# Mutating a nanobody against an Acinetobacter HipA-domain protein

The target is the HipA N-terminal subdomain 1 domain-containing protein from Acinetobacter.

Target sequence: MSEQKYHWYLIGYTFNDKSNNGNTRNFSIQLPLETFLPPVSKSKLNELSIIGAEWIQKNDPATQPENLFAISICYLGEMTQSQFNA

Starting nanobody, numbered sequentially rather than by an antibody scheme: EVQLLESGGGEVQPGGSLRLSCAASGFTFSDYTMSWYRQAPGKQREWVSTILTRGMTYYAESVKGRFTISRDNAKNTLYLQMSSLRAEDTAVYYCARLRPTGSGNSPIVATVWGQGTLVTVKP

All structures and binding effects here are computed, not measured.

## Glycine in place of Arg54, isoleucine in place of Met56, phenylalanine in place of Pro100

In the binder's CDR2, Arg54 hydrogen-bonds to target Gln57, Pro61 and Thr63, and Met56 rests against target Ala53 and Pro65. Pro100, in CDR3, touches target Glu54.

In simulations, this variant is predicted to bind far less favorably than the starting design, our current lead. No reliable pose emerges, though glycine plausibly removes CDR2's reach to the target loop.

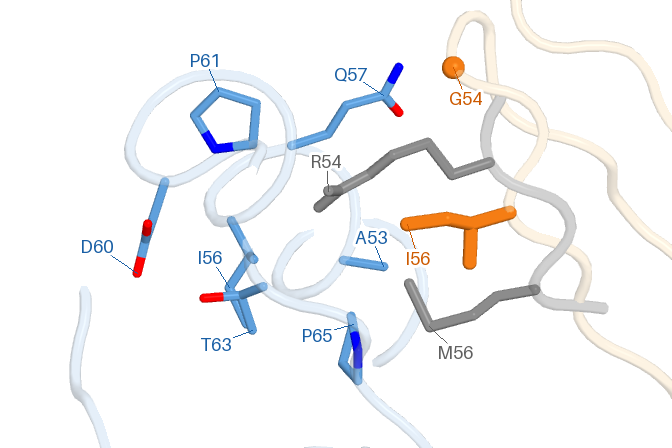
Gly54 and Ile56 near target Gln57 and Pro65, with old side chains gray, new ones orange and target residues blue. In every panel, a dashed line is a polar contact in that particular model; a bond that most other predictions lack is treated as absent in the text.

## Threonine in place of Met56, asparagine in place of Ser103, phenylalanine in place of Pro107

Binder Met56 covers target Ala53 and Pro65. In CDR3, Ser103 grazes target Glu34, and Pro107 sits against target Glu47 and Ile51.

Checked in silico, this looks like a major downgrade. The model cannot place the binder reliably, so the cause stays open.

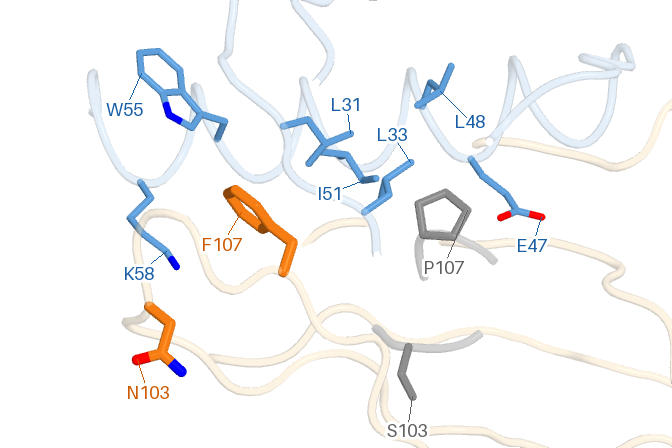
Phe107 and Asn103 overlaid on the earlier pose, near target Glu47, Ile51 and Trp55.

## Serine in place of Thr33, tryptophan in place of Tyr59, tyrosine in place of Pro100

Thr33, in CDR1, hydrogen-bonds to target Glu54, which binder Pro100 also touches. Binder Tyr59 skims target Asn46.

Predicted affinity is compromised. Ser33 keeps the hydrogen bond, Trp59 finds no lasting partner, and Tyr100 meets target Leu31 and Ile51. Binder Met56 loses target Ala53, so the larger rings may disturb the fit.

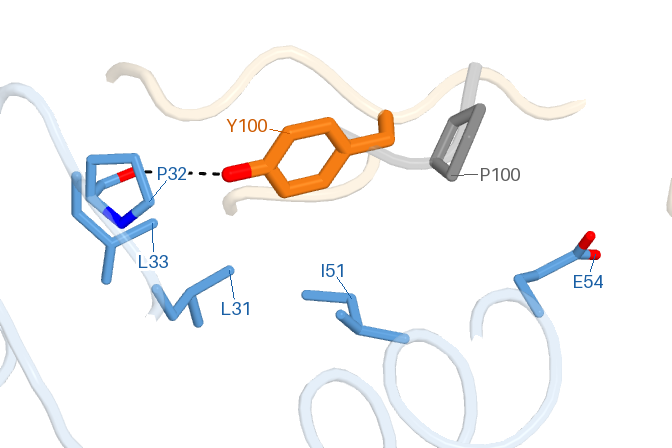
Tyr100 near target Leu31, Ile51 and Glu54.

## Lysine in place of Thr33, glutamate in place of Pro100, tyrosine in place of Ile108

Binder Thr33 and Pro100 both contact target Glu54, while binder Ile108 lies against Glu47, Ile50 and Ile51 on the same target helix.

Put simply, this variant is predicted to stick far less tightly. It has no dependable pose; repulsion between the new glutamate and target Glu54 is one possible cause.

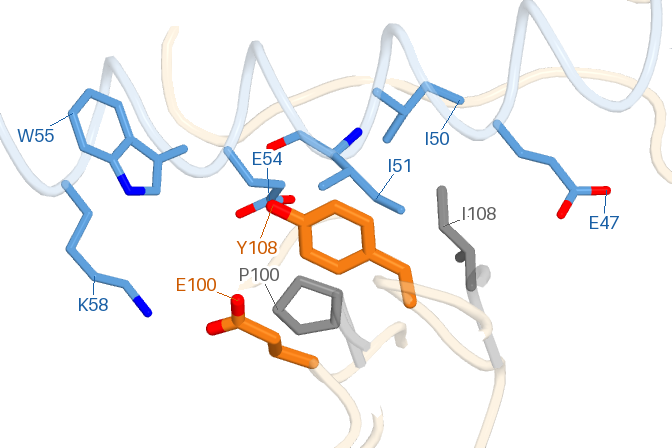
Tyr108 and Glu100 overlaid on the earlier pose, near target Ile50, Ile51 and Glu54.

## Glycine in place of Arg54, leucine in place of Met56, valine in place of Pro107

Binder Arg54 and Met56 hold the target's helix and following loop, from Ala53 to Pro65. Binder Pro107 contacts target Glu47 and Ile51.

These mutations badly hurt predicted binding, and the pose is again uncertain. Gly54 recurs from the first variant, making it a suspect, though it is not isolated.

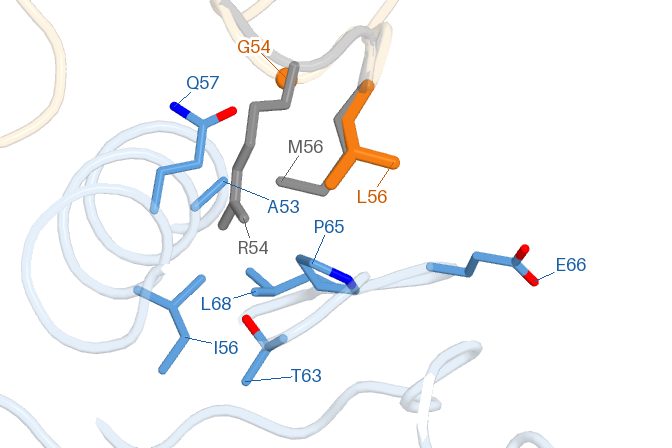
Gly54 and Leu56 overlaid on the earlier pose, near target Ala53, Gln57 and Pro65.

## Leucine in place of Pro100, threonine in place of Ser106, valine in place of Pro107

These CDR3 positions all face the target helix: Pro100 touches its Glu54, Ser106 hydrogen-bonds to its Glu47, and Pro107 meets its Glu47 and Ile51.

In simulations, this variant is predicted to bind far more favorably, and it becomes the current lead. The pose shifts, bringing CDR3 alongside a target strand. Val107 packs against target Ile29 and Trp55, and both it and binder Asn105 pair backbones with target Gln30. Thr106 hydrogen-bonds to that glutamine and touches target Trp8 and Pro32, while Leu100 covers target Glu54 and Trp55. Framework Tyr37 gains a hydrogen bond to target Glu47, although CDR2 gives up some contacts.

Unlike proline, valine has a backbone NH to donate, and beta-branched residues such as valine and threonine suit extended chains. Still, the previous variant also carries Val107, so the gain probably depends on the combination.

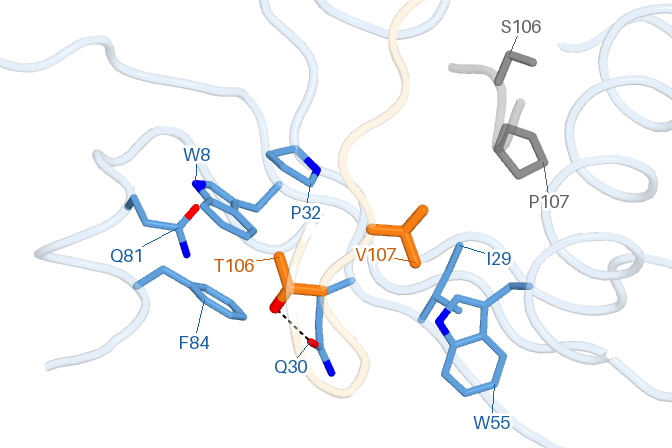
Val107 and Thr106 near target Trp8, Ile29, Gln30 and Trp55, with the old binder overlaid on the new pose.

## Tryptophan in place of Leu100, serine in place of Asn105, histidine in place of Ile108

In the current lead, Leu100 and Asn105 both touch target Trp55, Asn105 pairs with target Gln30, and Ile108 rests on target Pro32.

Checked in silico, this looks like a big step down. Trp100 trades target Glu54 for Lys58, Ser105 keeps the backbone pairing, and His108 adds target Tyr6. These contacts do not explain the loss.

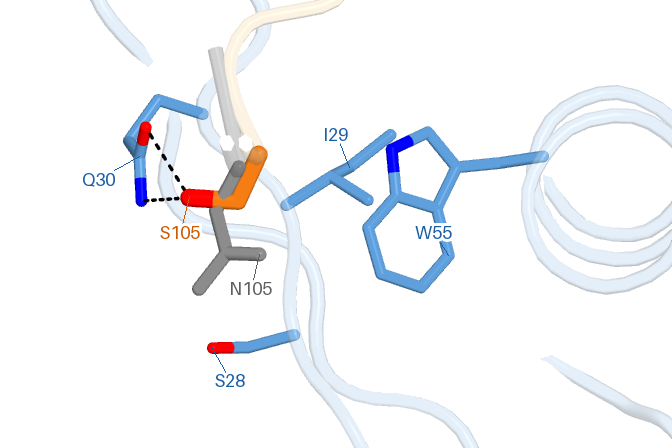
Ser105 near target Gln30 and Trp55.

## Asparagine in place of Thr33, arginine in place of Thr53, tryptophan in place of Asn105

Binder Thr33 hydrogen-bonds to target Glu54, which binder Thr53 only brushes. Binder Asn105 contacts target Gln30 and Trp55.

Predicted affinity is severely compromised, with no trustworthy pose. Tryptophan may be too bulky beside the target strand, but either other mutation could contribute.

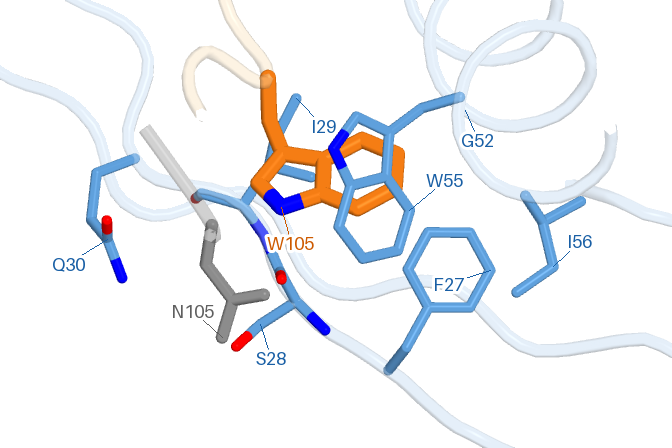
Trp105 overlaid on the earlier pose, near target Ile29, Gln30 and Trp55.

## Glycine in place of Arg54, threonine in place of Ser103, serine in place of Thr106

On the binder, Arg54 hydrogen-bonds to target Gln57 and Pro61, Ser103 has no regular partner, and Thr106 contacts target Trp8, Gln30 and Pro32.

Put simply, the modelled binder sticks much less tightly. Gly54 offers only a backbone bond to target Gln57, and Ser106 bonds to target Gln30 without threonine's packing. The missing arginine is again a likely contributor.

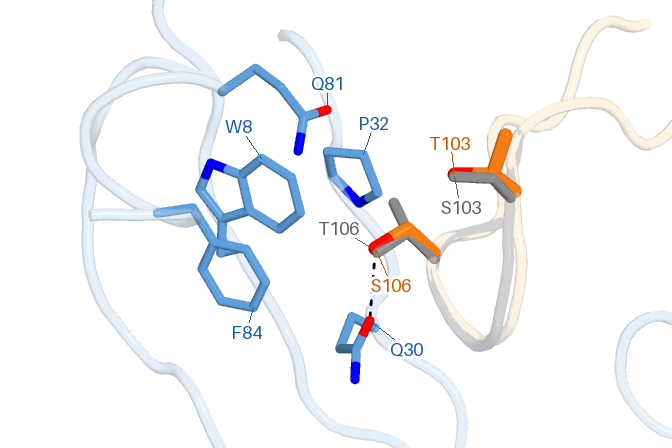
Ser106 and Thr103, with target Trp8, Gln30 and Pro32.

## Lysine in place of Arg54, isoleucine in place of Thr57, arginine in place of Ile108

Binder Arg54 reaches target Gln57 and Pro61, binder Thr57 makes no lasting contact, and binder Ile108 touches target Pro32.

The change helps predicted binding, and all three mutations carry forward into the current lead. Arg108 keeps target Pro32, lies against target Tyr6, and hydrogen-bonds to both that tyrosine and target Gln81. Lys54 still reaches the backbone of target Pro61, while Ile57 stays uninvolved. Arg108, with its long stem and polar tip, is the likeliest contributor, though it is not tested alone.

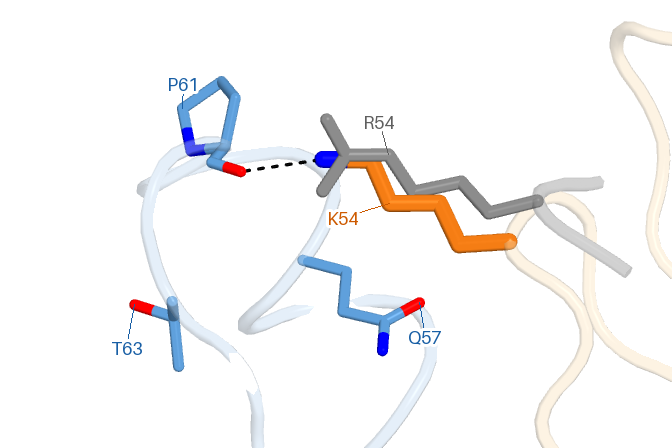
Lys54 near target Gln57, Pro61 and Thr63.

## Asparagine in place of Tyr59, glycine in place of Leu98 and Asn105

Binder Tyr59 and Leu98 graze target Asn46 and Ile50 respectively, and binder Asn105 pairs with target Gln30.

In simulations, this variant is predicted to bind less favorably than the current lead. Asn59 and Gly98 remain marginal and Gly105 keeps the pairing, but binder Tyr37 stops packing against target Glu47. The glycines may make CDR3 floppier and costlier to order.

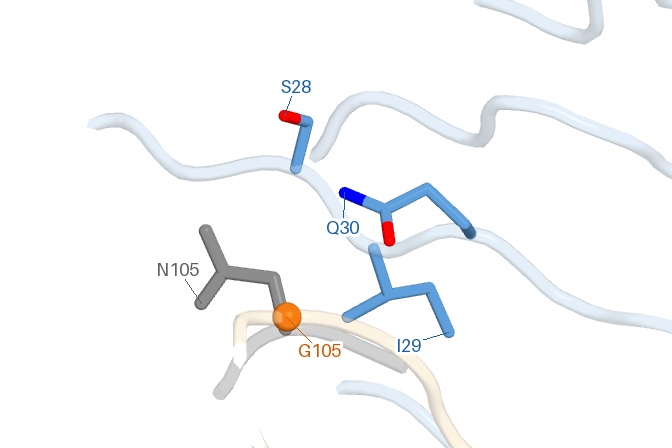
Gly105 beside target Ser28, Ile29 and Gln30.

## Threonine in place of Leu52, methionine in place of Leu100, leucine in place of Val107

On the binder, Leu52 covers target Ala53, Leu100 spans target Ile51, Glu54 and Trp55, and Val107 meets target Ile29 and Trp55.

Checked in silico, this looks like a serious downgrade. Leu107 keeps valine's contacts and adds target Ile51, but Met100 loses target Trp55. Thr52 moves to target Glu54, and binder Lys54 stops packing against target Gln57. Exact shape seems to matter beyond hydrophobicity.

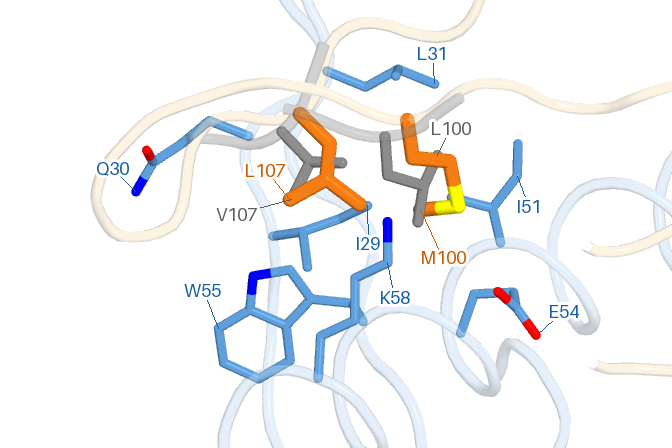
Leu107 and Met100 near target Ile29, Ile51 and Trp55.

## Isoleucine in place of Gly102, threonine in place of Asn105, phenylalanine in place of Val107

Binder Gly102 skims target Trp55, while binder Asn105 and Val107 pair with target Gln30.

Computed affinity is heavily compromised. Phe107 finds target Ile29, Leu31, Ile51 and Trp55, but the backbone pairing disappears, and neither Ile102 nor Thr105 holds a contact. Framework Tyr37 and Trp47 also lose target Glu47. The ring may wedge CDR3 away from the strand.

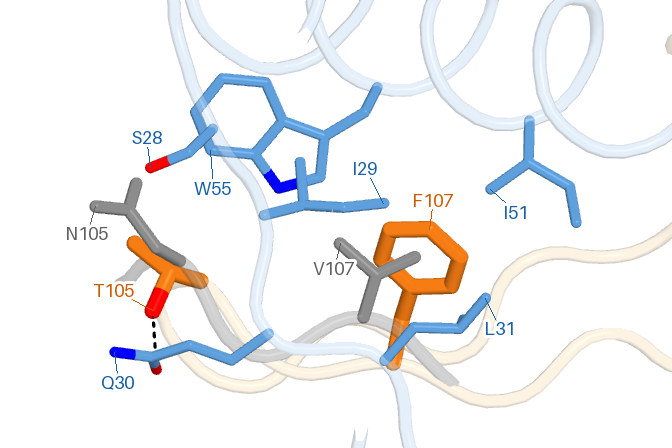
Phe107 and Thr105 near target Ile29, Gln30 and Trp55.

## Tryptophan in place of Gly102 and Val107, histidine in place of Thr106

Binder Gly102 is peripheral, whereas Thr106 and Val107 hold target Gln30 and cover target Trp8, Pro32, Ile29 and Trp55.

Put simply, this variant is expected to stick far less tightly. Trp102 finds no stable partner, His106 bonds to target Gln81 instead of Gln30, and Trp107 lies on target Trp55 and Lys58. Strand pairing and binder Tyr37's hold on target Glu47 vanish again, suggesting too much bulk.

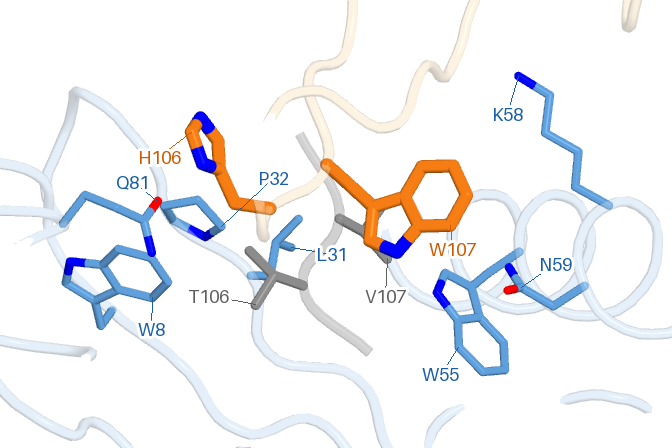
Trp107 and His106 near target Trp8, Trp55, Lys58 and Gln81.

## Lysine in place of Leu100, alanine in place of Gly104, threonine in place of Val107

Binder Leu100 and Val107 together cover the target's hydrophobic Ile29, Ile51 and Trp55. Binder Gly104 brushes that tryptophan.

These mutations sharply hurt predicted binding. The pose shifts, Lys100 and Thr107 disengage, and Ala104 only grazes target Pro32. Burying a charge and a hydroxyl against this greasy patch probably costs too much.

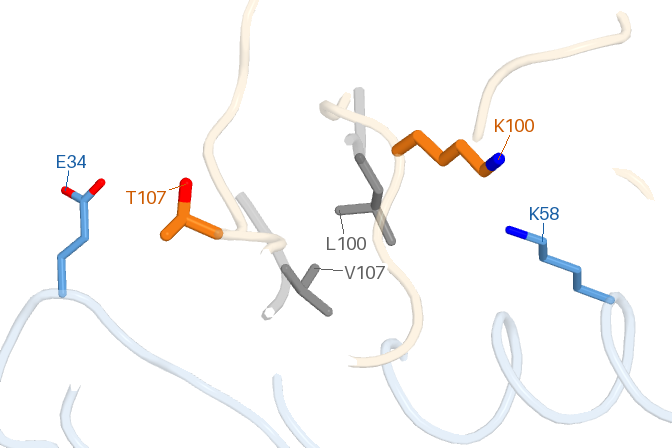
Thr107 and Lys100 with target Glu34 and Lys58, the old binder overlaid on the new pose.

## Arginine in place of Lys54, serine in place of Thr106, proline in place of Val107

Binder Lys54 contacts target Gln57 and Pro61, while binder Thr106 and Val107 line the target strand around Gln30.

In simulations, this variant is predicted to bind about as favorably as the current lead, which stays. Pro107 loses the backbone bond but still meets target Ile29 and Trp55, Ser106 retains target Trp8 and Gln30, and Arg54 adds a bond to target Thr63. Valine and threonine thus appear replaceable in this background, perhaps because new hydrogen bonds offset the losses.

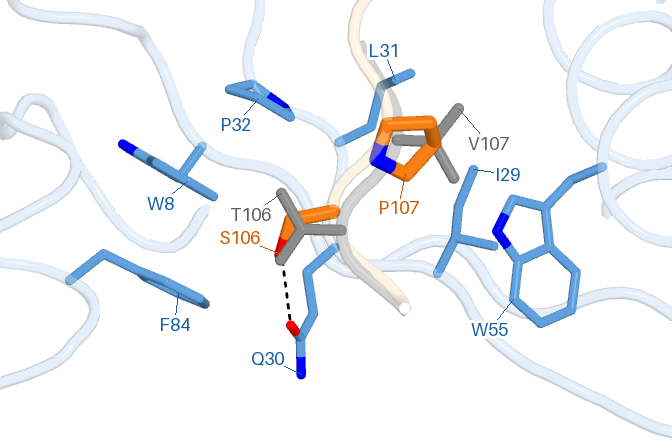
Pro107 and Ser106 near target Trp8, Ile29, Gln30 and Trp55.

## Glutamate in place of Lys54, histidine in place of Tyr58, isoleucine in place of Leu100

On the binder, Lys54 bonds to the backbone of target Pro61, Tyr58 covers target Ile50 and Ala53, and Leu100 spans target Ile51, Glu54 and Trp55.

Predicted affinity is greatly compromised. Glu54 cannot donate lysine's hydrogen bond, His58 loses target Ala53, and Ile100 loses target Trp55. Binder Arg108 also releases target Tyr6, so the damage may be cumulative.

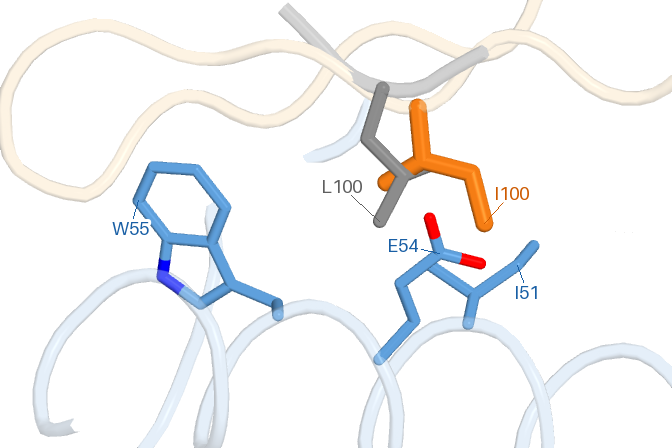
Ile100 near target Ile51, Glu54 and Trp55.

## Phenylalanine in place of Tyr58, glutamine in place of Leu100, proline in place of Gly104

Binder Tyr58 rests on target Ile50 and Ala53. Binder Leu100 presses against target Trp55, which binder Gly104 merely skims.

Put simply, the predicted grip is much weaker. Phe58 keeps its packing and Pro104 gains a backbone bond to target Trp55, but Gln100 loses that ring. A polar side chain at 100 plausibly suits the patch poorly, although the lost tyrosine hydroxyl or a stiffer loop could also matter.

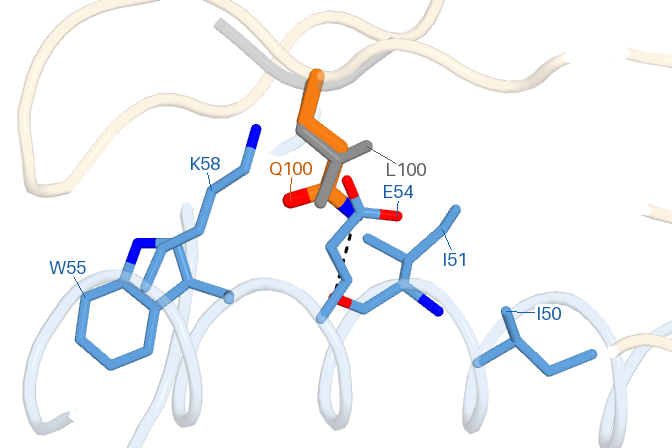
Gln100 near target Ile51, Glu54 and Trp55.

## Phenylalanine in place of Tyr58, glutamate in place of Asn105, isoleucine in place of Val109

On the binder, Tyr58 contacts target Ile50 and Ala53, Asn105 pairs with target Gln30, and Val109 touches target Ile51.

The change greatly hurts modelled binding. Glu105 keeps the pairing and Ile109 adds target Leu31, but Phe58 loses target Ala53 and binder Arg108 loses target Tyr6. The larger residue at 109 may displace its neighbor, though that is only a guess.

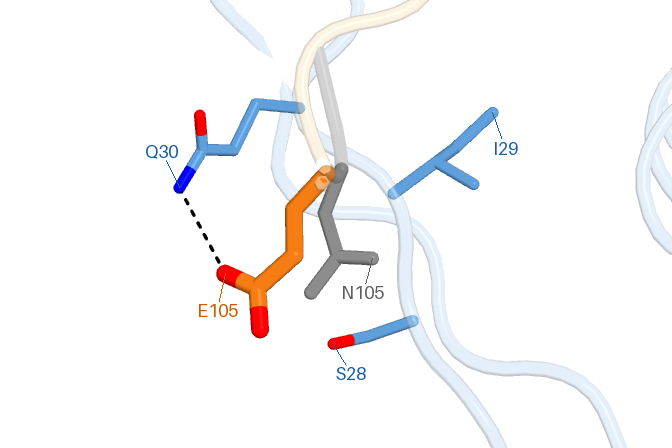
Glu105 beside target Ser28, Ile29 and Gln30.

## What this target wants from a binder

The best design carries Lys54, Ile57, Leu100, Thr106, Val107 and Arg108. It has a confidently modelled interface and is predicted to bind far better than the start.

Final sequence: EVQLLESGGGEVQPGGSLRLSCAASGFTFSDYTMSWYRQAPGKQREWVSTILTKGMIYYAESVKGRFTISRDNAKNTLYLQMSSLRAEDTAVYYCARLRLTGSGNTVRVATVWGQGTLVTVKP

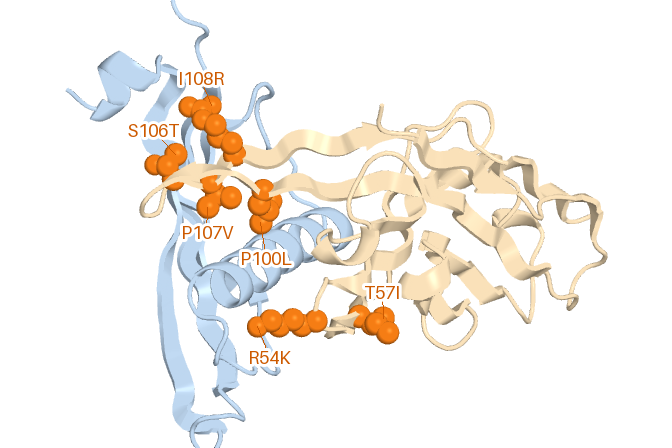
The final complex, target pale blue and binder pale orange, with side chains that differ from the start as orange spheres.

The predictions favor a CDR3 that pairs with the target strand at Gln30 while covering target Ile29, Ile51 and Trp55. On the binder, that suggests leucine at 100, a compact nonpolar residue at 107, and a small hydroxyl residue at 106. Arginine at 108 extends the contact to target Tyr6 and Gln81.

Along the target helix, they favor keeping binder Trp47, Thr50, Leu52, Met56 and Tyr58 around target Ile50 and Ala53, with binder Thr33 and Tyr37 hydrogen-bonding to target Glu54 and Glu47. Binder position 54 does best with lysine or arginine, long donors that reach the target loop's backbone.

Because the mutations come in groups, individual blame is tentative. The predictions lean against glycine or glutamate at binder position 54, polar or aromatic residues at 100, and large rings or a hydroxyl at 107, especially where extra packing comes at the expense of the strand pairing.